Side-chain replacements in an antibody Fv against a bacterial tetratricopeptide repeat protein

The target, a bacterial tetratricopeptide repeat protein or one domain of it, whose residues carry no prefix: EDLSPSINLAHAYNAIGGVYDLLEKDSKSFEYYQKALKQFKIYGNLKAQALAYNNLGLLMQRQGNIKDALDFMLQAQEIFESEQEV

The starting Fv, with heavy (H:) and light (L:) chains each numbered sequentially: VH: EVKLEESGGGLVQPGGSMKLSCATSGFTFNITGVDWVRQSPEKGLEWVAEIWIFGSLTATYYAESVKGRFTISRDDSKRRVYLQMNTLRAEDTGIYYCTGDSPYGPFMAYWGQGTLVTVSA VL: DVVMTQTPLSLPVSLGNQASISCRSSQSLVYDEGNTVLHWYLQKPGQSPKLLIYKVSNRESGVPDRFSGSGSGTDFTLKISRVEAEDLGVYFCSQPLHDPPTFGSGTKLEIK

Co-folded model of the target and the binder:
């Protein structure tokens, strides 16, 4: 059963994803990163979304999936640039 | 210009199957979520299913009323999302919309025109 | 599931008058301090729903400033300061915060 949504839960998901990334448990890392991203998207936190995309990009890079890694990192850059223009 | 376009609806008998398609365009795409929402006079707007697309990876979620019967998927070559509906029941009748997120804003910001699904003997 | 209750279900109004639509959720929609996740949609006749207001009070791009949203916790209000003919349709409140996302039953705005 999922816990109630909260900003602390979203950050916890992201942190857990990071730990699994360090352990090279890619499937679990992805699972928790996407849970964090969903919460950040629902809340509307653009900076947190961009950081989650960057984390996903690094995960893809470690797997050798360079195309996806670049795509995620460019998406993060787009978000950061749009926030500066606003 | 963000655009979503549903297709594949029609008349089907109970127990039958149908596949809906959602064509997406104009997104800054590698993009987060596409949801299916249906509308009927009896239940109003009802969330059905969701797919999150992350490059080559996906995560999917389903309403309890459709879990095990419906499958949401993507087309790798086209920015399309599909909803495969099996074991259809009369209560699945409604207008089915696909929805997309604003890249820098709210969830379910963009809705397609809808496609009618009628499940009737 | 979080139940979204709208009142009234039908709202006849004269052009130029103010309209007010209420939405109540069965659970709090507060995500964190100062952030509440409640959206409003307008479905005009023969069209699909369109996002009108997000996170209680933020107008979507292109939405006139005669539309305003307010509320807190579980009680929310959509107000139209001067109703125009193009505002006719059914208004829905929605919460995507709690799984599953849920919608109100709708309020039909009609011209007297």
């Amino acid at each position: 059963e999922d816990l109630s949504p909260s900003i602390n839960l979203a950050h916890a998901y992201n942190a857990i994803g990071g730990v699994y990334d360090l352990l090279e448990k890619d499937s679990k890392s992805f699972e928790y990163y996407q849970k964090a991203l969903k919460q950040f998207k629902i809340y509307g936190n653009l900076k947190a979304q961009a950081l989650a995309y960057n984390n996903l990009g690094l995960l893809m890079q470690r797997q050798g999936n360079i195309k996806d890694a670049l795509d995620f990192m460019l998406q993060a850059q787009e978000i950061f640039e749009s926030e500066q223009e606003v | 210009e963000v655009k979503l376009e549903e297709s594949g609806g029609g008349l089907v008998q109970p127990g039958g199957s149908m596949k809906l398609s959602c064509a997406t365009s104009g997104f800054t795409f590698n993009i987060t979520g596409v949801d299916w929402v249906r509308q009927s006079p009896e239940k109003g707007l009802e969330w059905v299913a969701e797919i999150w697309i992350f490059g080559s990876l996906t995560a999917t979620y389903y309403a309890e009323s459709v879990k095990g019967r419906f499958t949401i998927s993507r087309d790798d070559s086209k920015r399309r999302v599909y909803l495969q509906m099996n074991t259809l029941r009369a209560e699945d009748t409604g207008i089915y919309y696909c929805t997309g997120d604003s890249p820098y804003g709210p969830f379910m910001a963009y809705w397609g025109q809808g496609t009618l699904v009628t499940v009737s003997a | 599931d979080v139940v979204m209750t709208q009142t009234p279900l039908s709202l006849p109004v004269s052009l130029g008058n103010q309209a007010s639509i209420s939405c109540r959720s069965s659970q709090s929609l507060v995500y964190d301090e100062g952030n509440t996740v409640l959206h409003w949609y307008l479905q005009k006749p023969g069209q699909s729903p369109k996002l009108l207001i997000y996170k209680v009070s933020n107008r979507e791009s292109g939405v006139p400033d005669r539309f305003s949203g307010s509320g807190s916790g579980t009680d929310f209000t959509l107000k139209i300061s001067r109703v125009e003919a193009e505002d006719l349709g059914v208004y829905f409140c929605s919460q995507p915060l709690h799984d599953p996302p849920t919608f109100g039953s709708g309020t039909k705005l009609e011209i007297k």

All structures and all judgements of binding here come from computation, not experiment.

1. In this binder, replacing H:threonine 32 with aspartate, L:tyrosine 31 with methionine and L:proline 96 with leucine leaves predicted binding about the same. In CDR-H1, H:Asp32 gains a salt bridge to Lys41. In CDR-L1, L:Met31 still lies against Ser6 and Tyr43 but lacks the tyrosine's hydrogen bonds to Gln39 and the Ser6 backbone. L:Leu96, in CDR-L3, only grazes Ile42, as proline did. Gains and losses may cancel, and the starting design remains the incumbent.

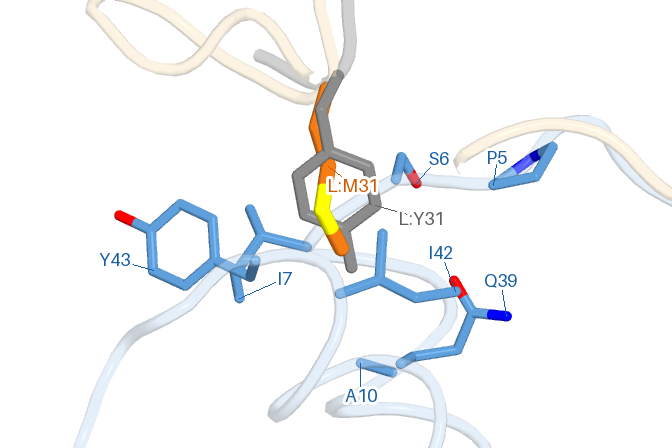
L:Tyrosine 31 to methionine near Ser6, Gln39, Ile42 and Tyr43, with the old side chain gray, the new one orange and target residues blue. The close-ups each come from a single predicted structure, whose polar contacts are dashed; the discussion ignores those that don't recur across predictions.

2. The variant changing L:aspartate 99 to glutamate is predicted to bind about as well as the incumbent. Either acid forms a salt bridge from CDR-L3 to Lys38, suggesting that charge matters more here than reach. The replacement is not kept.

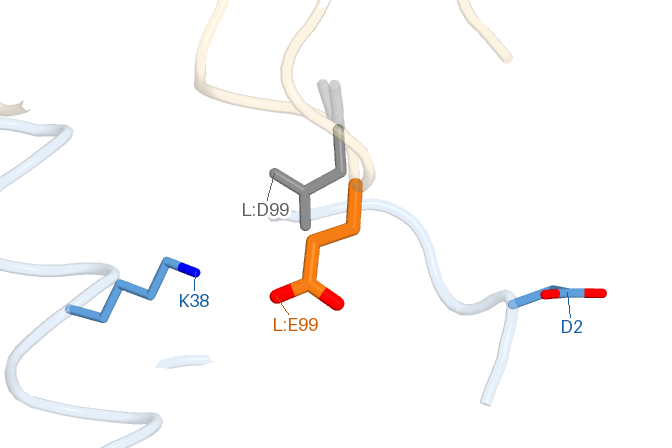
L:Aspartate 99 to glutamate, with Asp2 and Lys38 of the target.

3. With H:threonine 32 to glutamine, H:threonine 58 to tryptophan and L:tyrosine 31 to leucine, predicted affinity goes down. The variant cannot be placed reliably on the target, so its contacts are unknown. Leucine cannot supply the side-chain hydrogen bonding of L:Tyr31, but neither could methionine. Tryptophan adds much bulk where H:Thr58, in CDR-H2, only brushed Phe30. No single replacement can be blamed, and none is kept.

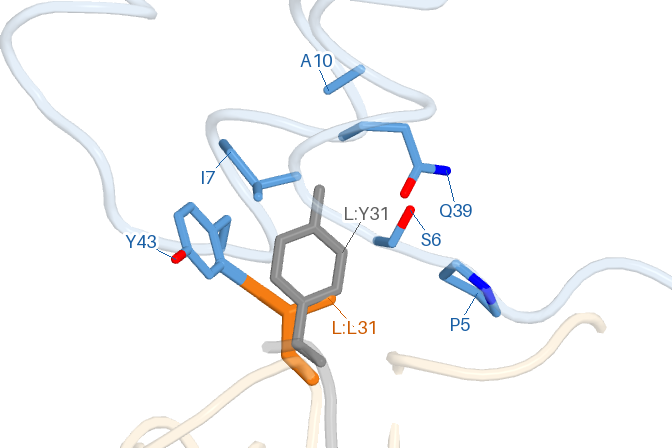
L:Tyrosine 31 to leucine, with Pro5, Ser6, Ile7, Gln39 and Tyr43 of the target.

4. What H:glycine 55 to threonine does to predicted binding is reduce it greatly. The glycine sits in CDR-H2, just touching Asp68 and Phe72, and the variant yields no dependable model of the complex. A branched side chain may not fit there, or the loop may need a backbone conformation that glycine adopts most easily. Glycine stays.

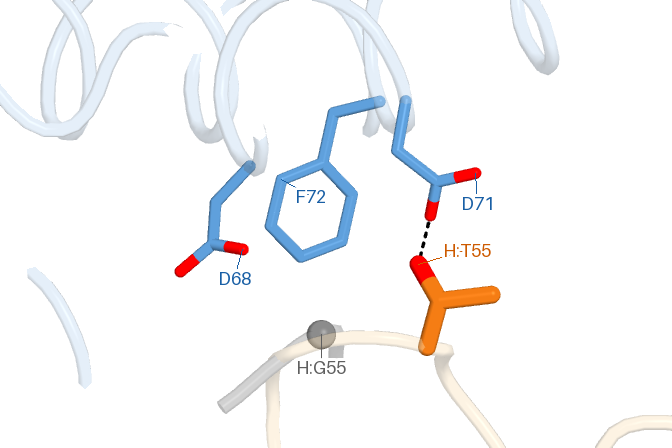
H:Glycine 55 to threonine, with Asp68, Asp71 and Phe72 of the target.

5. For H:phenylalanine 107 to leucine, predicted binding is higher. The phenylalanine in CDR-H3 made no lasting contact, whereas leucine nestles against Lys38, Lys41 and Ile42. A smaller aliphatic group plausibly fits better between the isoleucine and the hydrocarbon stems of the lysines. H:Trp52 also gains contact with Gln34, and L:Val37 with Ile42, although H:Ser56 loses its backbone hydrogen bond to Asp68. This variant becomes the incumbent.

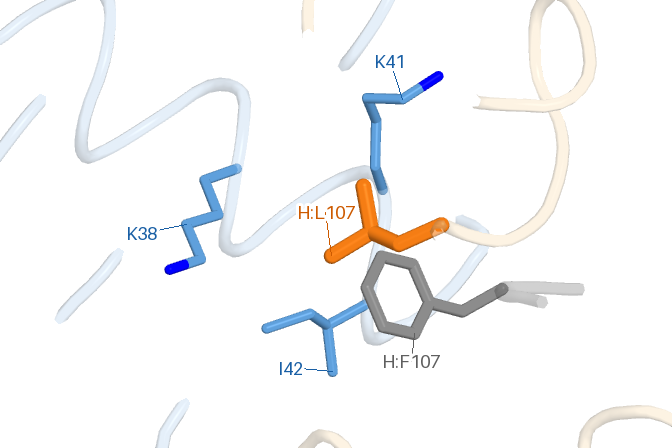
H:Phenylalanine 107 to leucine, with Lys38, Lys41 and Ile42 of the target.

6. In this binder, combining H:threonine 58 to isoleucine, L:valine 37 to alanine and L:proline 96 to lysine sharply reduces predicted binding, and no trustworthy arrangement of the complex emerges. In the incumbent, L:Val37 of CDR-L1 rests against Ile42, with L:Pro96 close by. Shortening one and charging the other could spoil this hydrophobic contact, though the heavy-chain replacement may also contribute. All are discarded.

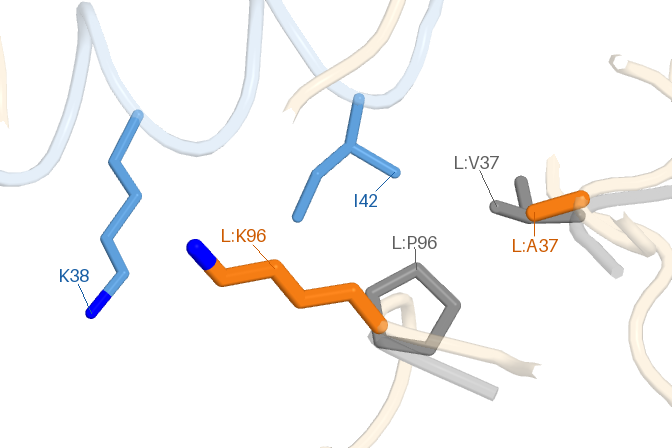
L:Proline 96 to lysine and L:valine 37 to alanine, with Lys38 and Ile42 of the target.

7. The variant carrying H:phenylalanine 54 to leucine, H:alanine 59 to isoleucine and L:aspartate 32 to asparagine is predicted to bind far worse. In the incumbent's CDR-H2, H:Phe54 covers Phe30, Gln34, Leu37, Leu56 and Phe72, and H:Ala59 lies against Phe30 and Gln34. In CDR-L1, L:Asp32 meets Ile7 and Tyr43. Isoleucine might crowd the alanine's site, but without a reliable model the cause is unresolved. The incumbent stands.

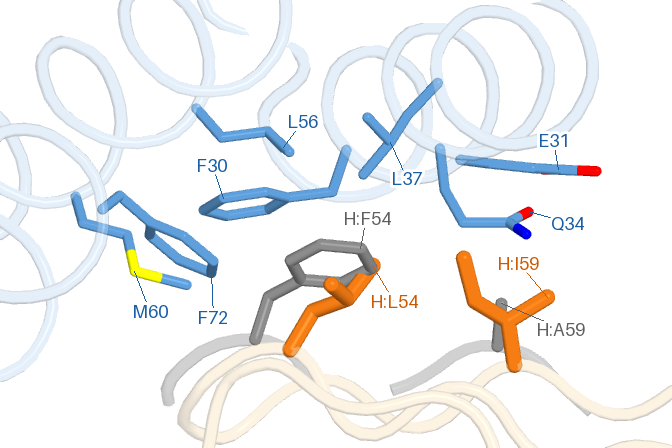
H:Phenylalanine 54 to leucine and H:alanine 59 to isoleucine, with Phe30, Gln34, Leu37, Leu56 and Phe72 of the target.

8. Predicted affinity for the H:threonine 32 to serine variant stays about the same. In the incumbent, the threonine touches and hydrogen-bonds to Tyr53. Serine loses both interactions, while H:Tyr104 gains a hydrogen bond to Glu78. The Tyr53 contact therefore seems dispensable or readily offset. Threonine is retained.

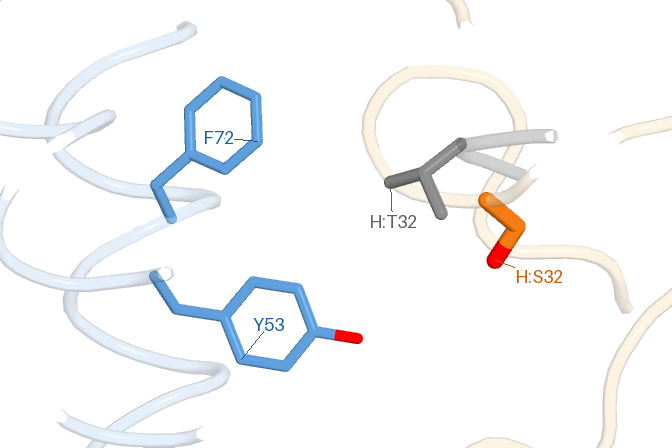
H:Threonine 32 to serine, with Tyr53 and Phe72 of the target.

9. The joint effect of H:glutamate 50 to arginine, H:leucine 57 to threonine and L:lysine 55 to asparagine is to reduce predicted binding. In CDR-H2, arginine removes the salt bridge to Lys38 and puts a like charge in its place, while H:Thr57 keeps the contact with Phe30. In CDR-L2, L:Asn55 loses the lysine's packing and hydrogen bond with Tyr43. H:Leu107 also parts from Lys38. Charge reversal is a plausible cause, but it is not isolated. The variant is dropped.

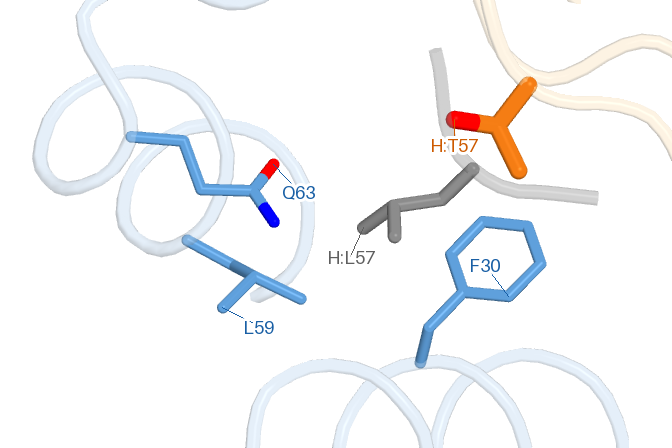
H:Leucine 57 to threonine, with Phe30, Leu59 and Gln63 of the target.

10. For L:proline 96 to glycine, predicted binding is lower. Both residues make only glancing contact with Ile42, so the contacts do not explain the result. Glycine may leave CDR-L3 too flexible or poorly filled, which would be compatible with the apparent tolerance of leucine in variant 1. Proline is retained.

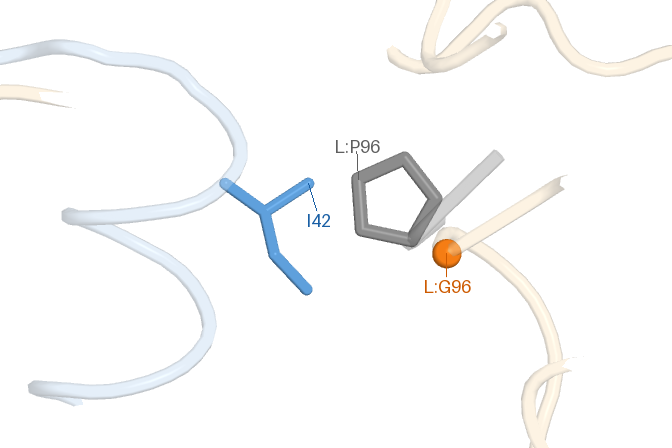
L:Proline 96 to glycine, with Ile42 of the target.

11. In this binder, H:threonine 58 to glycine reduces predicted binding. The faint contact with Phe30 disappears, and H:Leu107, in another loop, loses its hold on Lys38 and Lys41. Since the variants containing tryptophan or isoleucine here also fared worse, threonine may help shape CDR-H2, although only glycine was tried alone. The incumbent is unchanged.

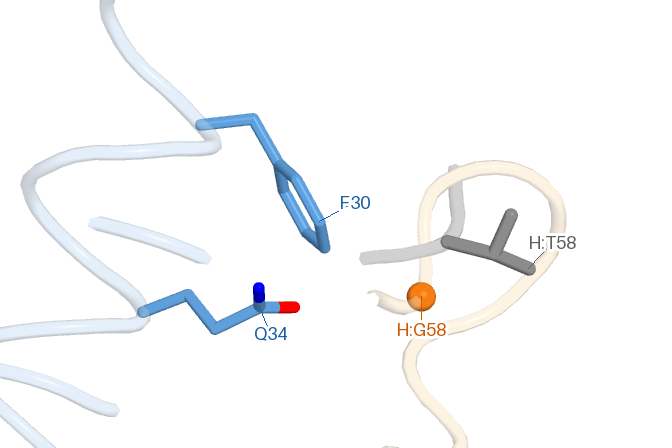
H:Threonine 58 to glycine, with Phe30 and Gln34 of the target.

12. The variant with H:phenylalanine 54 to leucine, H:serine 102 to arginine and H:tyrosine 104 to phenylalanine is predicted to bind better. H:Leu54 keeps Phe30, Gln34 and Phe72 but gives up Leu37 and Leu56. In CDR-H3, H:Arg102 loses the serine's backbone hydrogen bond to Lys41. H:Tyr104 lay against Tyr53, Gln75 and Ile79 and hydrogen-bonded to the target backbone; phenylalanine instead meets Leu46, Glu78 and Ile79, a partly hydrophobic site that may suit a nonpolar ring. Credit cannot be divided, but H:Leu54, also present in variant 7, is evidently tolerable in this context. This variant becomes the incumbent.

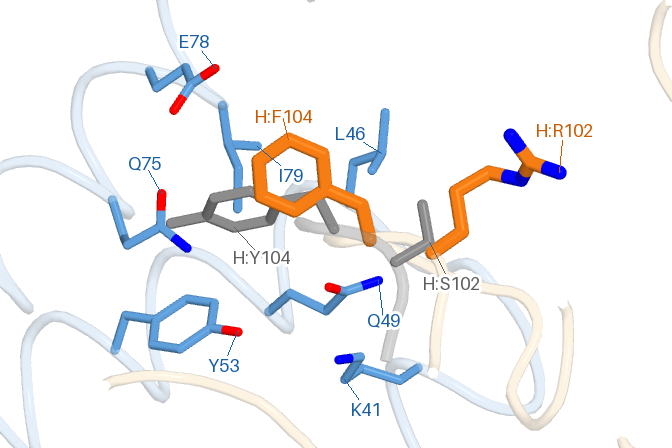
H:Tyrosine 104 to phenylalanine and H:serine 102 to arginine, with Lys41, Leu46, Tyr53, Gln75, Glu78 and Ile79 of the target.

13. Predicted affinity for the H:tryptophan 52 to glutamine variant goes up. The tryptophan in CDR-H2 spanned Gln34, Lys38 and Lys41, whereas glutamine scarcely reaches Gln34. H:Glu50 gains packing against Lys38, but L:Asp99 loses its salt bridge to that lysine. These changes do not account for the improvement. The replacement is carried forward.

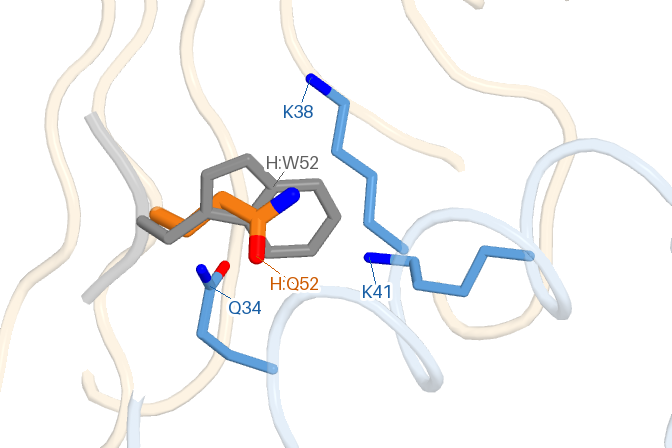
H:Tryptophan 52 to glutamine, with Gln34, Lys38 and Lys41 of the target.

14. Together, H:glutamine 52 to tryptophan, H:proline 103 to glutamine and L:threonine 36 to serine improve predicted binding. The restored tryptophan regains its contacts, and the L:Asp99 salt bridge returns. In CDR-H3, where proline only skimmed the target, H:Gln103 hydrogen-bonds to Gln75 and Glu78 and, through its backbone, to Lys41. Neither residue at L:36, in CDR-L1, contacts the target persistently. Because the reversion undoes a favorable step, H:Gln103 is the likeliest source of the gain, though it is not tested alone. This variant becomes the incumbent.

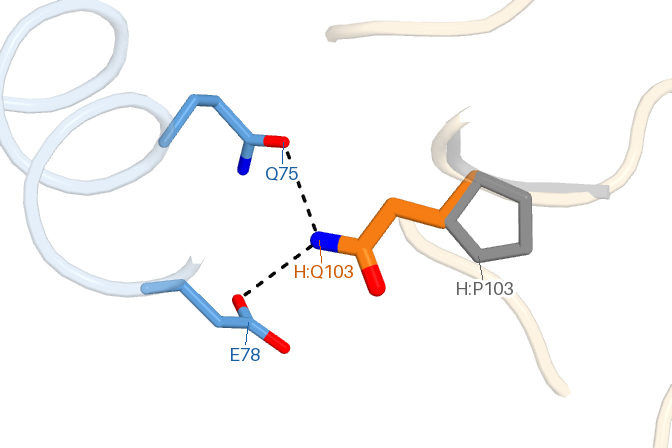
H:Proline 103 to glutamine, with Gln75 and Glu78 of the target.

15. For H:arginine 102 to lysine, predicted binding is essentially steady. Arginine has only marginal contact with Lys41, while lysine forms a backbone hydrogen bond to it, as serine once did. The side chain here seems to contribute little directly. Arginine is retained.

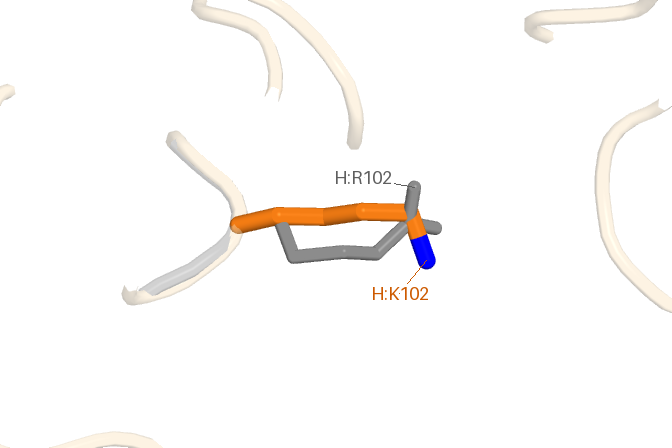
H:Arginine 102 to lysine, with no target residue near enough to be drawn.

The best design is variant 14, which has a confidently modelled interface and is predicted to bind far better than the start. It differs from the start by H:Leu54, H:Arg102, H:Gln103, H:Phe104, H:Leu107 and L:Ser36.

Its sequence is: VH: EVKLEESGGGLVQPGGSMKLSCATSGFTFNITGVDWVRQSPEKGLEWVAEIWILGSLTATYYAESVKGRFTISRDDSKRRVYLQMNTLRAEDTGIYYCTGDRQFGPLMAYWGQGTLVTVSA VL: DVVMTQTPLSLPVSLGNQASISCRSSQSLVYDEGNSVLHWYLQKPGQSPKLLIYKVSNRESGVPDRFSGSGSGTDFTLKISRVEAEDLGVYFCSQPLHDPPTFGSGTKLEIK

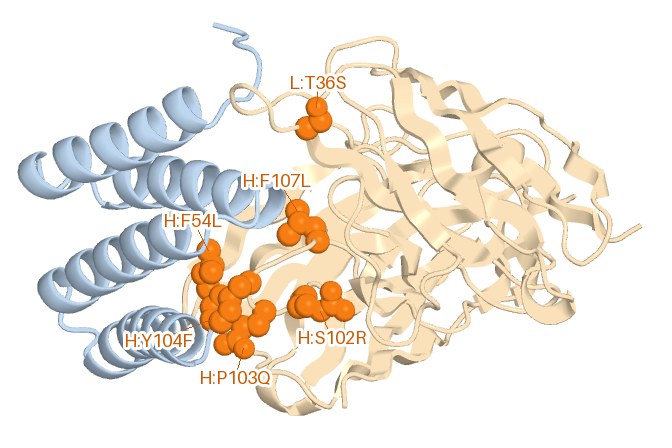
The whole final complex, with the target pale blue, the binder pale orange and side chains that differ from the start as orange spheres.

The predictions favor a binder that meets the helical stretch around Lys38, Lys41 and Ile42 with both charge and hydrophobic packing. Acids at H:50 and L:99 pair with Lys38, and H:Asp101 pairs with Lys41. Leucine at H:107, whose benefit is seen in isolation, lies against this stretch, with L:Val37 and L:Pro96 covering Ile42. Tryptophan at H:52 contacts both lysines but is not essential.

To one side, the favored design sets hydrophobic residues at H:54 and H:57 against the Phe30, Met60 and Phe72 surface, with small H:Ala59 alongside and H:Ser56 bonding to Asp68. CDR-H3 offers an amide at H:103 to Gln75 and Glu78, and an aromatic ring at H:104 to Leu46, Tyr53 and Ile79. On the other side, L:Tyr31 and L:Lys55 hold Tyr43. Conservative exchanges at H:32, H:102 and L:99 make little predicted difference.

The predictions argue against threonine in place of H:Gly55, and against glycine at H:58 or L:96. Less certainly, since these changes appear only in combinations, they disfavor positive charge at H:50 or L:96, added bulk at H:58 or H:59, and shorter side chains at L:37 or L:55.